Designing an antibody Fv against the RNase YbeY

The target is the rRNA maturation RNase YbeY from the Patescibacteria group.

Target sequence: MKVLADVSFVDEKTIRSLNQRWRKIDKATDVLSFPLDLEIGPDKVMRLGDIVICKTQAFKKKHSVPFLIQHAMLHLLGKHHK

Starting heavy chain (HC) and light chain (LC), each numbered sequentially: VH: QVQLQESGPGLVKPSETLSLTCTVSGFSPSDYNVHWVRQAPGKGLEWLGVILGSGNTYYNTPFTSRLTISVDTSKNQFSLKLSSVTAADTAVYYCARSFSYRFDHWGQGTLVTVSS VL: EIVLTQSPDFQSVTPKEKVTITCRASQSFRISDHWYQQKPDQSPKLLIKHALILHSGIPSRFSGSGSGTDFTLTINSLEAEDAATYYCQQGSSSSTTFGQGTKLEIK

A model of the two together, with the target as the first chain:
């Protein structure tokens, strides 16, 4: 099974603006994720969505980029799982 | 490296079926969604529909009765059929790839003229 | 149904000027405003995704912003090769729509 995500890197100003727009939180963060709609159709394909990472914030929070990608992918897969 | 190429007849008679093929390379058809978008001469872009990597299709509302989109994964080919065409269907037809809700790669487009 | 209305429909501009193009959505959306450039006789090209993020390989003179239902594409210090038609786009899992387009010509 293939697992796909579109990963983008942005600066603190950009991710703060995205966070405000998408979550109504006016703060920079290290990662944001944008799920595909729940109604993607019958699903053997793991297209998770878009992942946006701010490396500066990741460094400040001591999170590696691979960790943030994995965390975001798990979040996209199962908000309601468990 | 990712490529999409539309092909088909450039002239179709009114009331007949417009039939186009999109041949793709550089990606697996099962991993991405393929859309058809058209553009009448001098006009804007009009989304027609999408086929998902799963094979499911969704069509723009005005076209639900006339449009069929399909895939042959063994040939890396997508097909569009639009029945009962009129002059209003004259346009450049594009196929385009998406991962999410945006089009990161487009074919070159093919002009189809509907004329008696 | 979502309607995207761009402004202006057409603009003739001088090289090196700043150009702003707007897109207004009939409903507020979370995250799905994208911008495309289409040069004469060419296919559209993705410029900006999620209102703010430049697509790979797009020059830094392009930028995007957005608030509520209003979104903008800005070209700082316009160049001659920027003569094109620009489209905003919004999409969902099963549908998409484009603005009517904004044509830029360079004087």
């Amino acid at each position: 099974m293939k697992v796909l995500a579109d990963v983008s890197f942005v600066d603190e100003k950009t991710i703060r603006s995205l966070n405000q727009r998408w979550r109504k939180i006016d703060k920079a963060t290290d990662v944001l994720s944008f799920p595909l709609d729940l109604e993607i159709g019958p699903d053997k394909v793991m297209r998770l969505g878009d992942i946006v990472i701010c490396k500066t914030q990741a460094f400040k929070k001591k999170h590696s980029v691979p960790f943030l990608i994995q965390h975001a992918m798990l979040h996209l897969l199962g908000k309601h799982h468990k | 490296q990712v490529q999409l190429q539309e092909s088909g007849p450039g002239l179709v008679k009114p009331s007949e079926t417009l039939s186009l093929t999109c041949t793709v390379s550089g990606f697996s058809p099962s991993d991405y969604n393929v859309h058809w978008v058209r553009q009448a001469p001098g006009k804007g872009l009009e989304w027609l529909g999408v086929i998902l990597g799963s094979g499911n299709t969704y069509y723009n509302t005005p076209f639900t009765s006339r449009l069929t989109i399909s895939v042959d994964t063994s040939k890396n080919q997508f097909s569009l059929k639009l029945s009962s065409v009129t002059a209003a269907d004259t346009a450049v037809y594009y196929c385009a790839r998406s991962f999410s809700y945006r089009f990161d790669h487009w074919g070159q487009g093919t002009l189809v003229t509907v004329s008696s | 149904e979502i309607v995207l209305t761009q402004s202006p429909d057409f603009q003739s501009v001088t090289p090196k000027e700043k150009v702003t193009i707007t897109c207004r959505a009939s409903q507020s959306f979370r995250i799905s405003d994208h911008w495309y450039q289409q040069k004469p006789d060419q296919s559209p090209k993705l410029l900006i995704k999620h209102a703010l993020i430049l697509h790979s390989g797009i020059p830094s003179r392009f930028s995007g912003s957005g608030s509520g239902t209003d979104f903008t594409l800005t070209i700082n210090s316009l160049e001659a090769e920027d003569a094109a038609t620009y489209y905003c786009q919004q999409g969902s899992s099963s549908s998409t729509t484009f603005g009517q387009g904004t044509k830029l010509e360079i004087k």

Every structure and every effect on binding described here is a computational prediction, not a measurement.

1. HC Asp31 to Glu is predicted to be neutral. This CDR-H1 residue forms a salt bridge with target Lys2 as either acid. The longer glutamate adds packing against target Leu4 but gives up a backbone hydrogen bond to target Arg47, so gain and loss may cancel. The starting design remains the baseline.

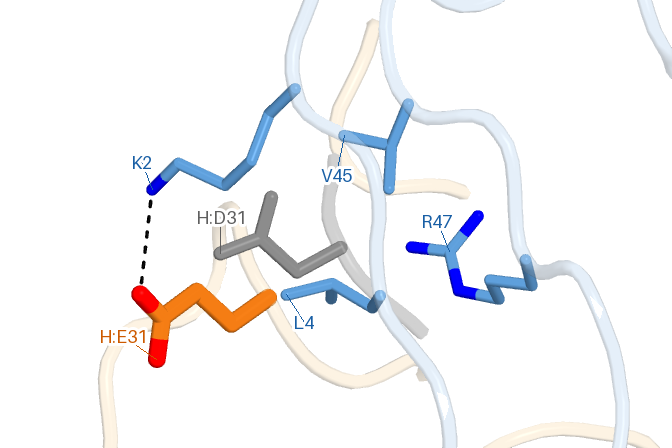
HC Asp31 to Glu near target Lys2, Leu4 and Arg47, with the old side chain gray, the new one orange and target residues blue. Dashes in these pictures mark polar contacts in a single prediction; the description keeps to bonds found in a majority of the models.

2. HC Gly53 to Leu with LC Phe29 to Pro is expected to make little difference. In CDR-H2, HC position 53 exchanges a glancing contact with target Arg47 for one with target Asp43, while LC position 29 has no stable contact in either form. The binder shifts and LC Ile53 picks up packing against target Phe34, but neither substitution is kept.

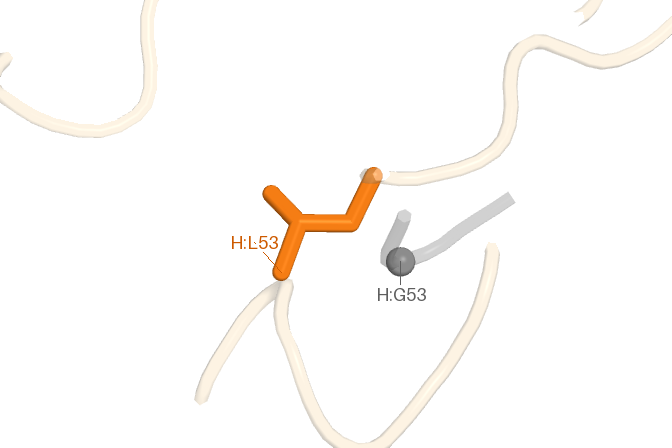
HC Gly53 to Leu, with the old binder superimposed on the new pose and no target residue near enough to draw.

3. LC Ile31 to Phe with LC Ile53 to Phe is predicted to be harmful. In the baseline, LC Ile31 rests against target Trp22, and LC Ile53 of CDR-L2 sits among target Val10, Leu18 and Val52. The variant cannot be placed reliably on the target. Phenylalanine is also hydrophobic, so its size or shape may be the problem at either site. Both isoleucines stay.

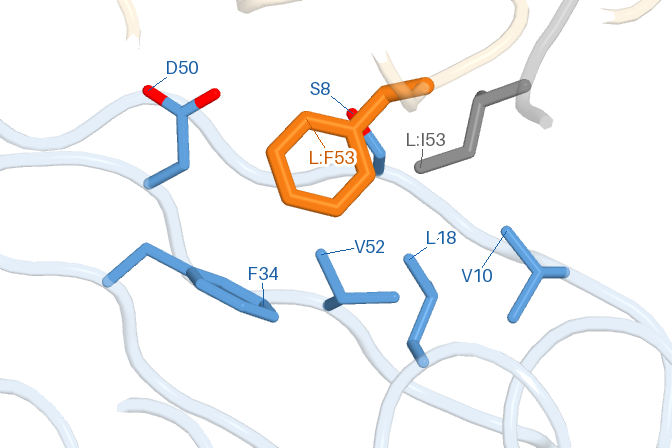
LC Ile53 to Phe among target Val10, Leu18, Phe34 and Val52.

4. For HC Phe99 to Asn, the predicted effect is negative. This CDR-H3 ring lies across target Leu4, Ala5, Asp6, Arg47 and Gly49, and without it the binding pose becomes uncertain. A small polar amide probably cannot cover the same broad surface. The baseline keeps phenylalanine.

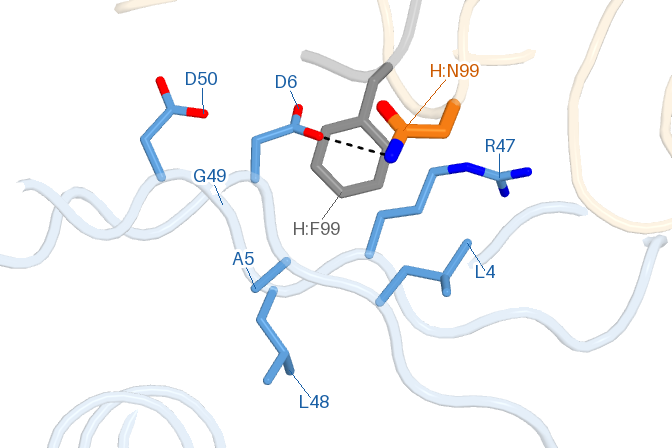
HC Phe99 to Asn beside target Leu4, Ala5, Asp6, Arg47 and Gly49.

5. LC Ile53 to Arg is expected to hurt. Isoleucine's packing against target Val10, Leu18 and Val52 gives way to a complex with no dependable pose. Burying a charge in a nonpolar patch is costly, and arginine, like the phenylalanine in variant 3, may simply be too large. The substitution is dropped.

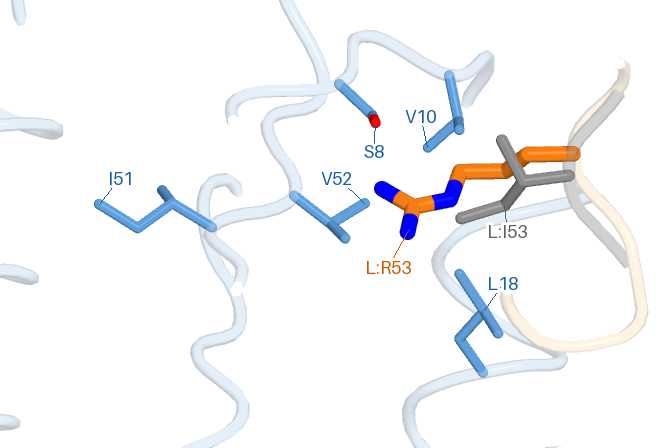
LC Ile53 to Arg, superimposed on the earlier pose, near target Val10, Leu18 and Val52.

6. HC Ser100 to Arg with HC Arg102 to Pro is predicted to be deleterious. In the baseline CDR-H3, Ser100 only grazes target Leu36 and Asp50, whereas HC Arg102 forms salt bridges with target Asp6 and Asp50. The variant's placement is unresolved. Removing that charge pairing, constraining the loop with proline and crowding position 100 are all possible causes. Neither substitution is retained.

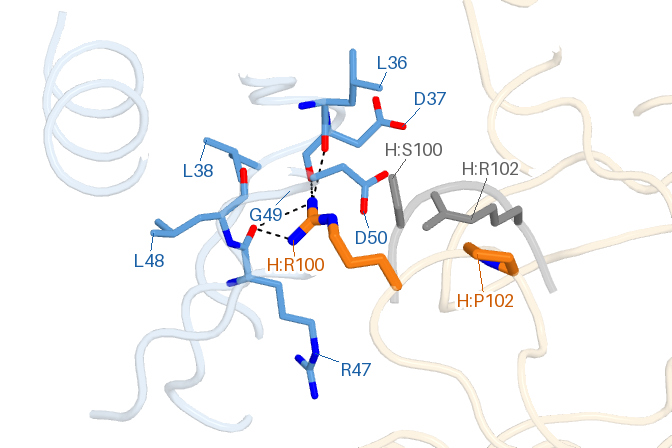
HC Ser100 to Arg and HC Arg102 to Pro near target Leu36, Asp37, Arg47 and Asp50.

7. LC Ile31 to Gly is predicted to be harmless. Removing this CDR-L1 side chain leaves only faint contact with target Trp22. Elsewhere, HC Ser54 gains a backbone hydrogen bond to target Asp43, and HC Asn33 loses its hydrogen bond to target Arg47. Packing against the tryptophan appears dispensable, but with no clear gain the baseline stands.

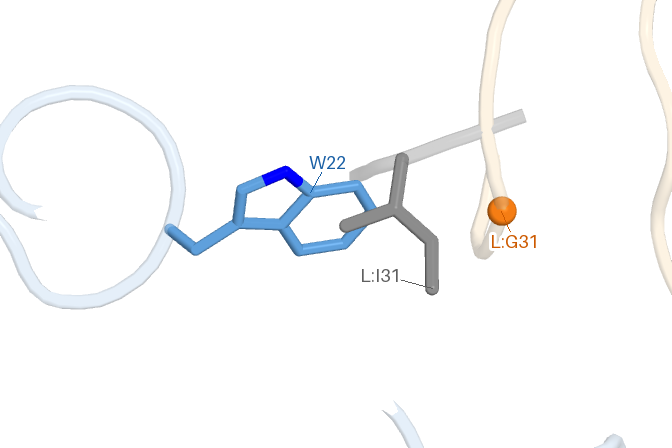
LC Ile31 to Gly beside target Trp22, with the old binder superimposed on the new pose.

8. HC Ser30 to Thr with HC Leu52 to Lys is expected to help. HC Ser30 only brushes target Val45 and Arg47, while threonine makes a backbone hydrogen bond to that arginine. HC Leu52 has no lasting contact, while lysine reaches from CDR-H2 to pack against target Glu39 and form a salt bridge. HC Phe99 also gains packing against target Leu36, LC His50 trades packing against target Asp50 for a backbone hydrogen bond to target Arg21, and HC Asn33 loses its bond to target Arg47. The new polar contacts plausibly explain the benefit, though neither substitution is tested alone. This variant becomes the baseline.

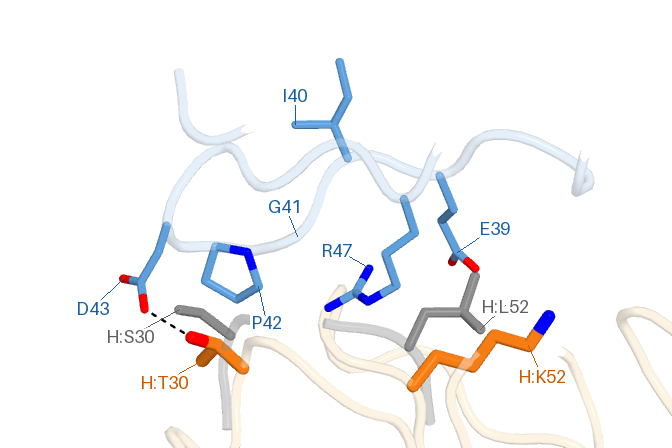
HC Ser30 to Thr and HC Leu52 to Lys near target Glu39, Asp43 and Arg47.

9. For HC Ser100 to Tyr with HC Arg102 to Asn, the predicted effect is strongly negative. In the current baseline, HC Ser100 hydrogen bonds to target Asp50, and HC Arg102 bridges target Asp6 and Asp50. No trustworthy pose emerges for the variant. Tyrosine may crowd the site, and neutral asparagine cannot form salt bridges, but their contributions cannot be separated. Both are discarded.

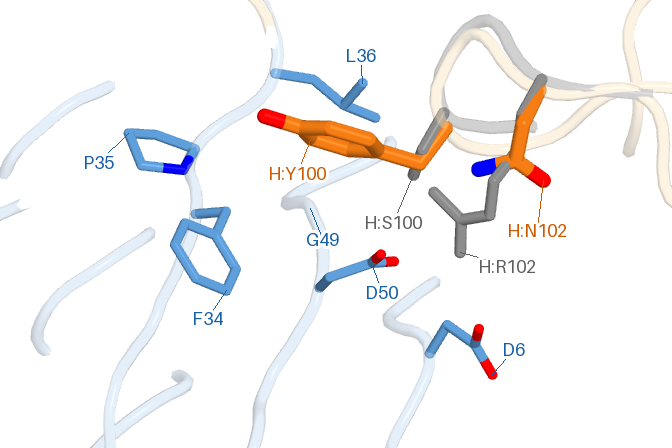
HC Ser100 to Tyr and HC Arg102 to Asn near target Asp6, Phe34, Leu36 and Asp50.

10. HC Lys52 to Arg is predicted to be neutral. Arginine preserves both the packing and the salt bridge with target Glu39, although LC His50 loses its backbone hydrogen bond to target Arg21. Either long, positive side chain seems to serve here, and the baseline keeps lysine.

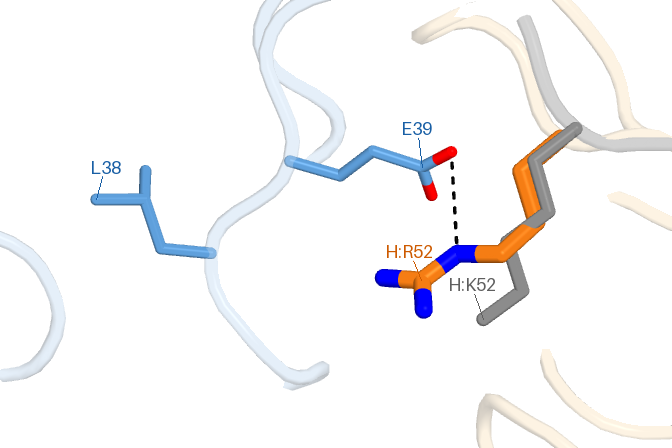
HC Lys52 to Arg beside target Leu38 and Glu39.

11. With LC Leu52 to Glu, binding is expected to stay about the same. The CDR-L2 leucine lies against Ser17 and Leu18 in a target helix. Glutamate still packs against target Leu18, hydrogen bonds to target Ser17 and forms a salt bridge with target Arg21. However, LC Ile31 loses its packing against target Trp22 and Phe34. That loss, or the cost of stripping water from a charge, may offset the new bonds. Leucine stays.

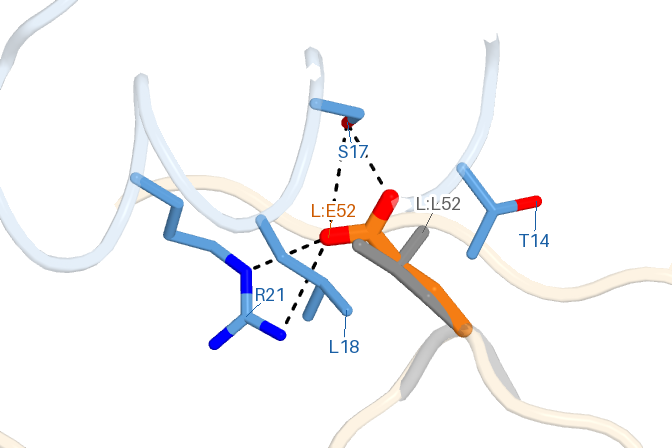
LC Leu52 to Glu beside target Thr14, Ser17, Leu18 and Arg21.

12. HC Ser100 to Lys is predicted to be highly deleterious. Serine hydrogen bonds to target Asp50, and although lysine could in principle pair with that acid, the variant has no well-defined pose. Since HC Arg102 is intact, this variant isolates position 100. A tight space suited to a small side chain would explain it, and would also fit variants 6 and 9. The baseline is unchanged.

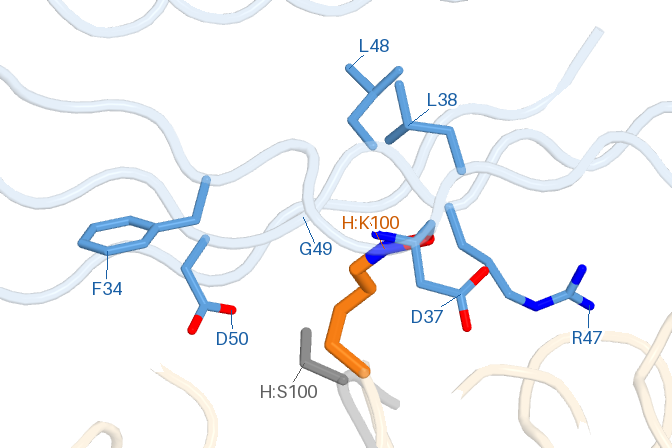
HC Ser100 to Lys near target Phe34, Asp37, Arg47 and Asp50.

13. LC Asp33 to Leu is predicted to be beneficial. Neither side chain at this CDR-L1 position makes a persistent target contact, so direct contacts do not explain the result. LC His50 does gain packing against target Phe34, which hints that a nonpolar residue may help position the neighboring loops. The substitution joins the baseline.

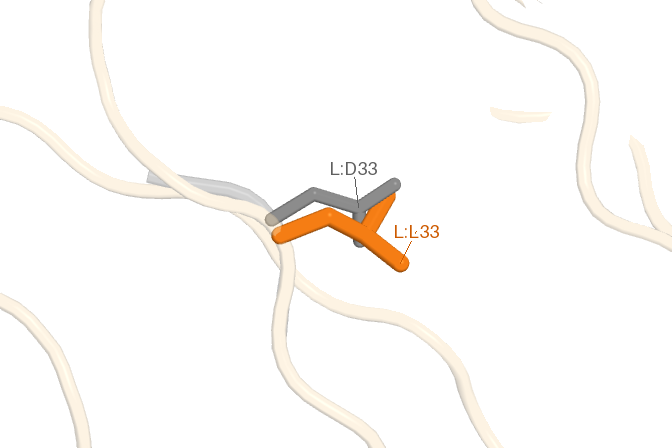
LC Asp33 to Leu, with no target residue near enough to draw.

14. HC Thr30 to Leu with HC Ser54 to Glu is expected to hurt. Leucine retains threonine's packing against target Asp43 and its backbone hydrogen bond to target Arg47. HC Ser54 packs against and hydrogen bonds to target Glu39, whereas glutamate only skims target Ile40 and Pro42. HC Asn56 and HC Tyr58 also lose their hydrogen bonds to target Glu39, although HC Tyr32 gains packing against target Leu4. Repulsion between the glutamates is a plausible cause, but a cost from leucine cannot be excluded. Neither is kept.

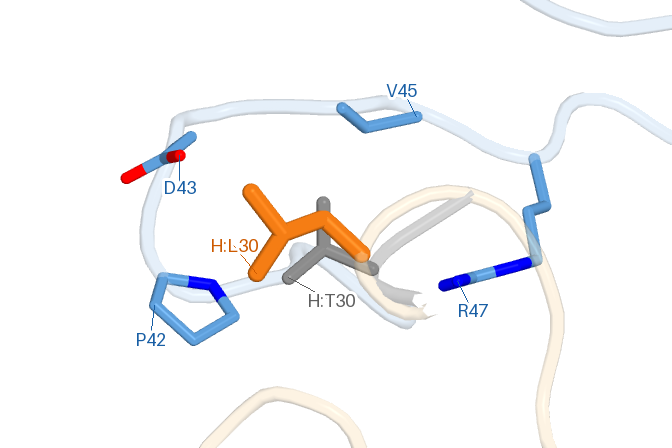
HC Thr30 to Leu near target Pro42, Asp43, Val45 and Arg47.

15. For HC Asn33 to Asp with HC Gly55 to Arg, the predicted effect is positive. In CDR-H1, aspartate turns a marginal contact with target Arg47 into a salt bridge. In CDR-H2, where glycine has no stable contact, arginine packs against target Pro42 and forms a salt bridge with target Asp43. HC Ser98 gains a backbone hydrogen bond to target Arg47 as HC Thr30 loses its own. HC Lys52 loses its salt bridge with target Glu39 and sits near the like-charged target Arg47, and HC Phe99 no longer packs against target Gly49. Together, the new charge pairs seem to outweigh these costs, and both substitutions are carried forward.

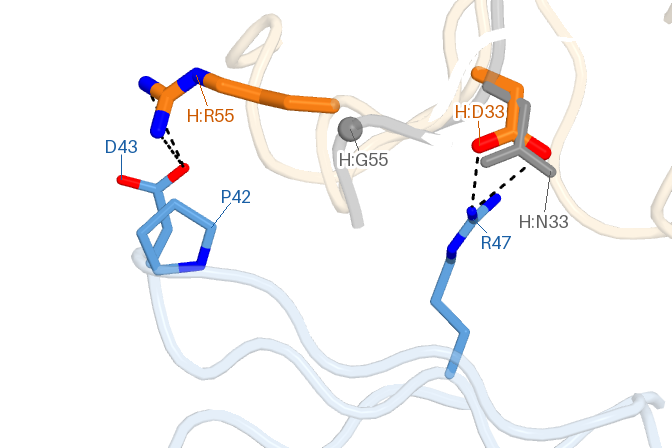
HC Asn33 to Asp and HC Gly55 to Arg near target Pro42, Asp43 and Arg47.

Variant 15 is the best design overall and is predicted to bind far better than the start. It carries HC Ser30 to Thr, HC Asn33 to Asp, HC Leu52 to Lys, HC Gly55 to Arg and LC Asp33 to Leu.

Final sequences: VH: QVQLQESGPGLVKPSETLSLTCTVSGFSPTDYDVHWVRQAPGKGLEWLGVIKGSRNTYYNTPFTSRLTISVDTSKNQFSLKLSSVTAADTAVYYCARSFSYRFDHWGQGTLVTVSS VL: EIVLTQSPDFQSVTPKEKVTITCRASQSFRISLHWYQQKPDQSPKLLIKHALILHSGIPSRFSGSGSGTDFTLTINSLEAEDAATYYCQQGSSSSTTFGQGTKLEIK

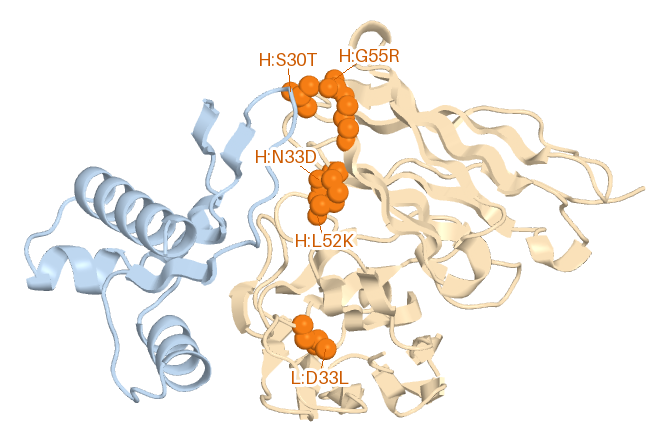
The whole final complex, with the target pale blue, the binder pale orange and side chains that differ from the start as orange spheres.

Against this target, the predictions favor an interface built around CDR-H3: a broad aromatic ring at HC 99, a small hydrogen-bonding residue at HC 100 for target Asp50, and arginine at HC 102 for target Asp6 and Asp50, although that arginine is never changed alone. Alongside it, they favor a compact aliphatic side chain at LC 53 for target Val10, Leu18 and Val52, and leucine over aspartate at LC 33.

Around this core, the predictions favor complementary charges: acids at HC 31 and HC 33 for target Lys2 and Arg47, and arginine at HC 55 for target Asp43. The hydroxyl-bearing HC Ser54 and HC Tyr58 hold target Glu39, while the value of HC Lys52 in the final design is uncertain. LC 31 tolerates glycine and LC 52 tolerates glutamate. The changes to avoid, by these predictions, are a small polar residue at HC 99, bulk at HC 100 and a large charged residue at LC 53, and probably also an acid at HC 54 or loss of the positive charge at HC 102.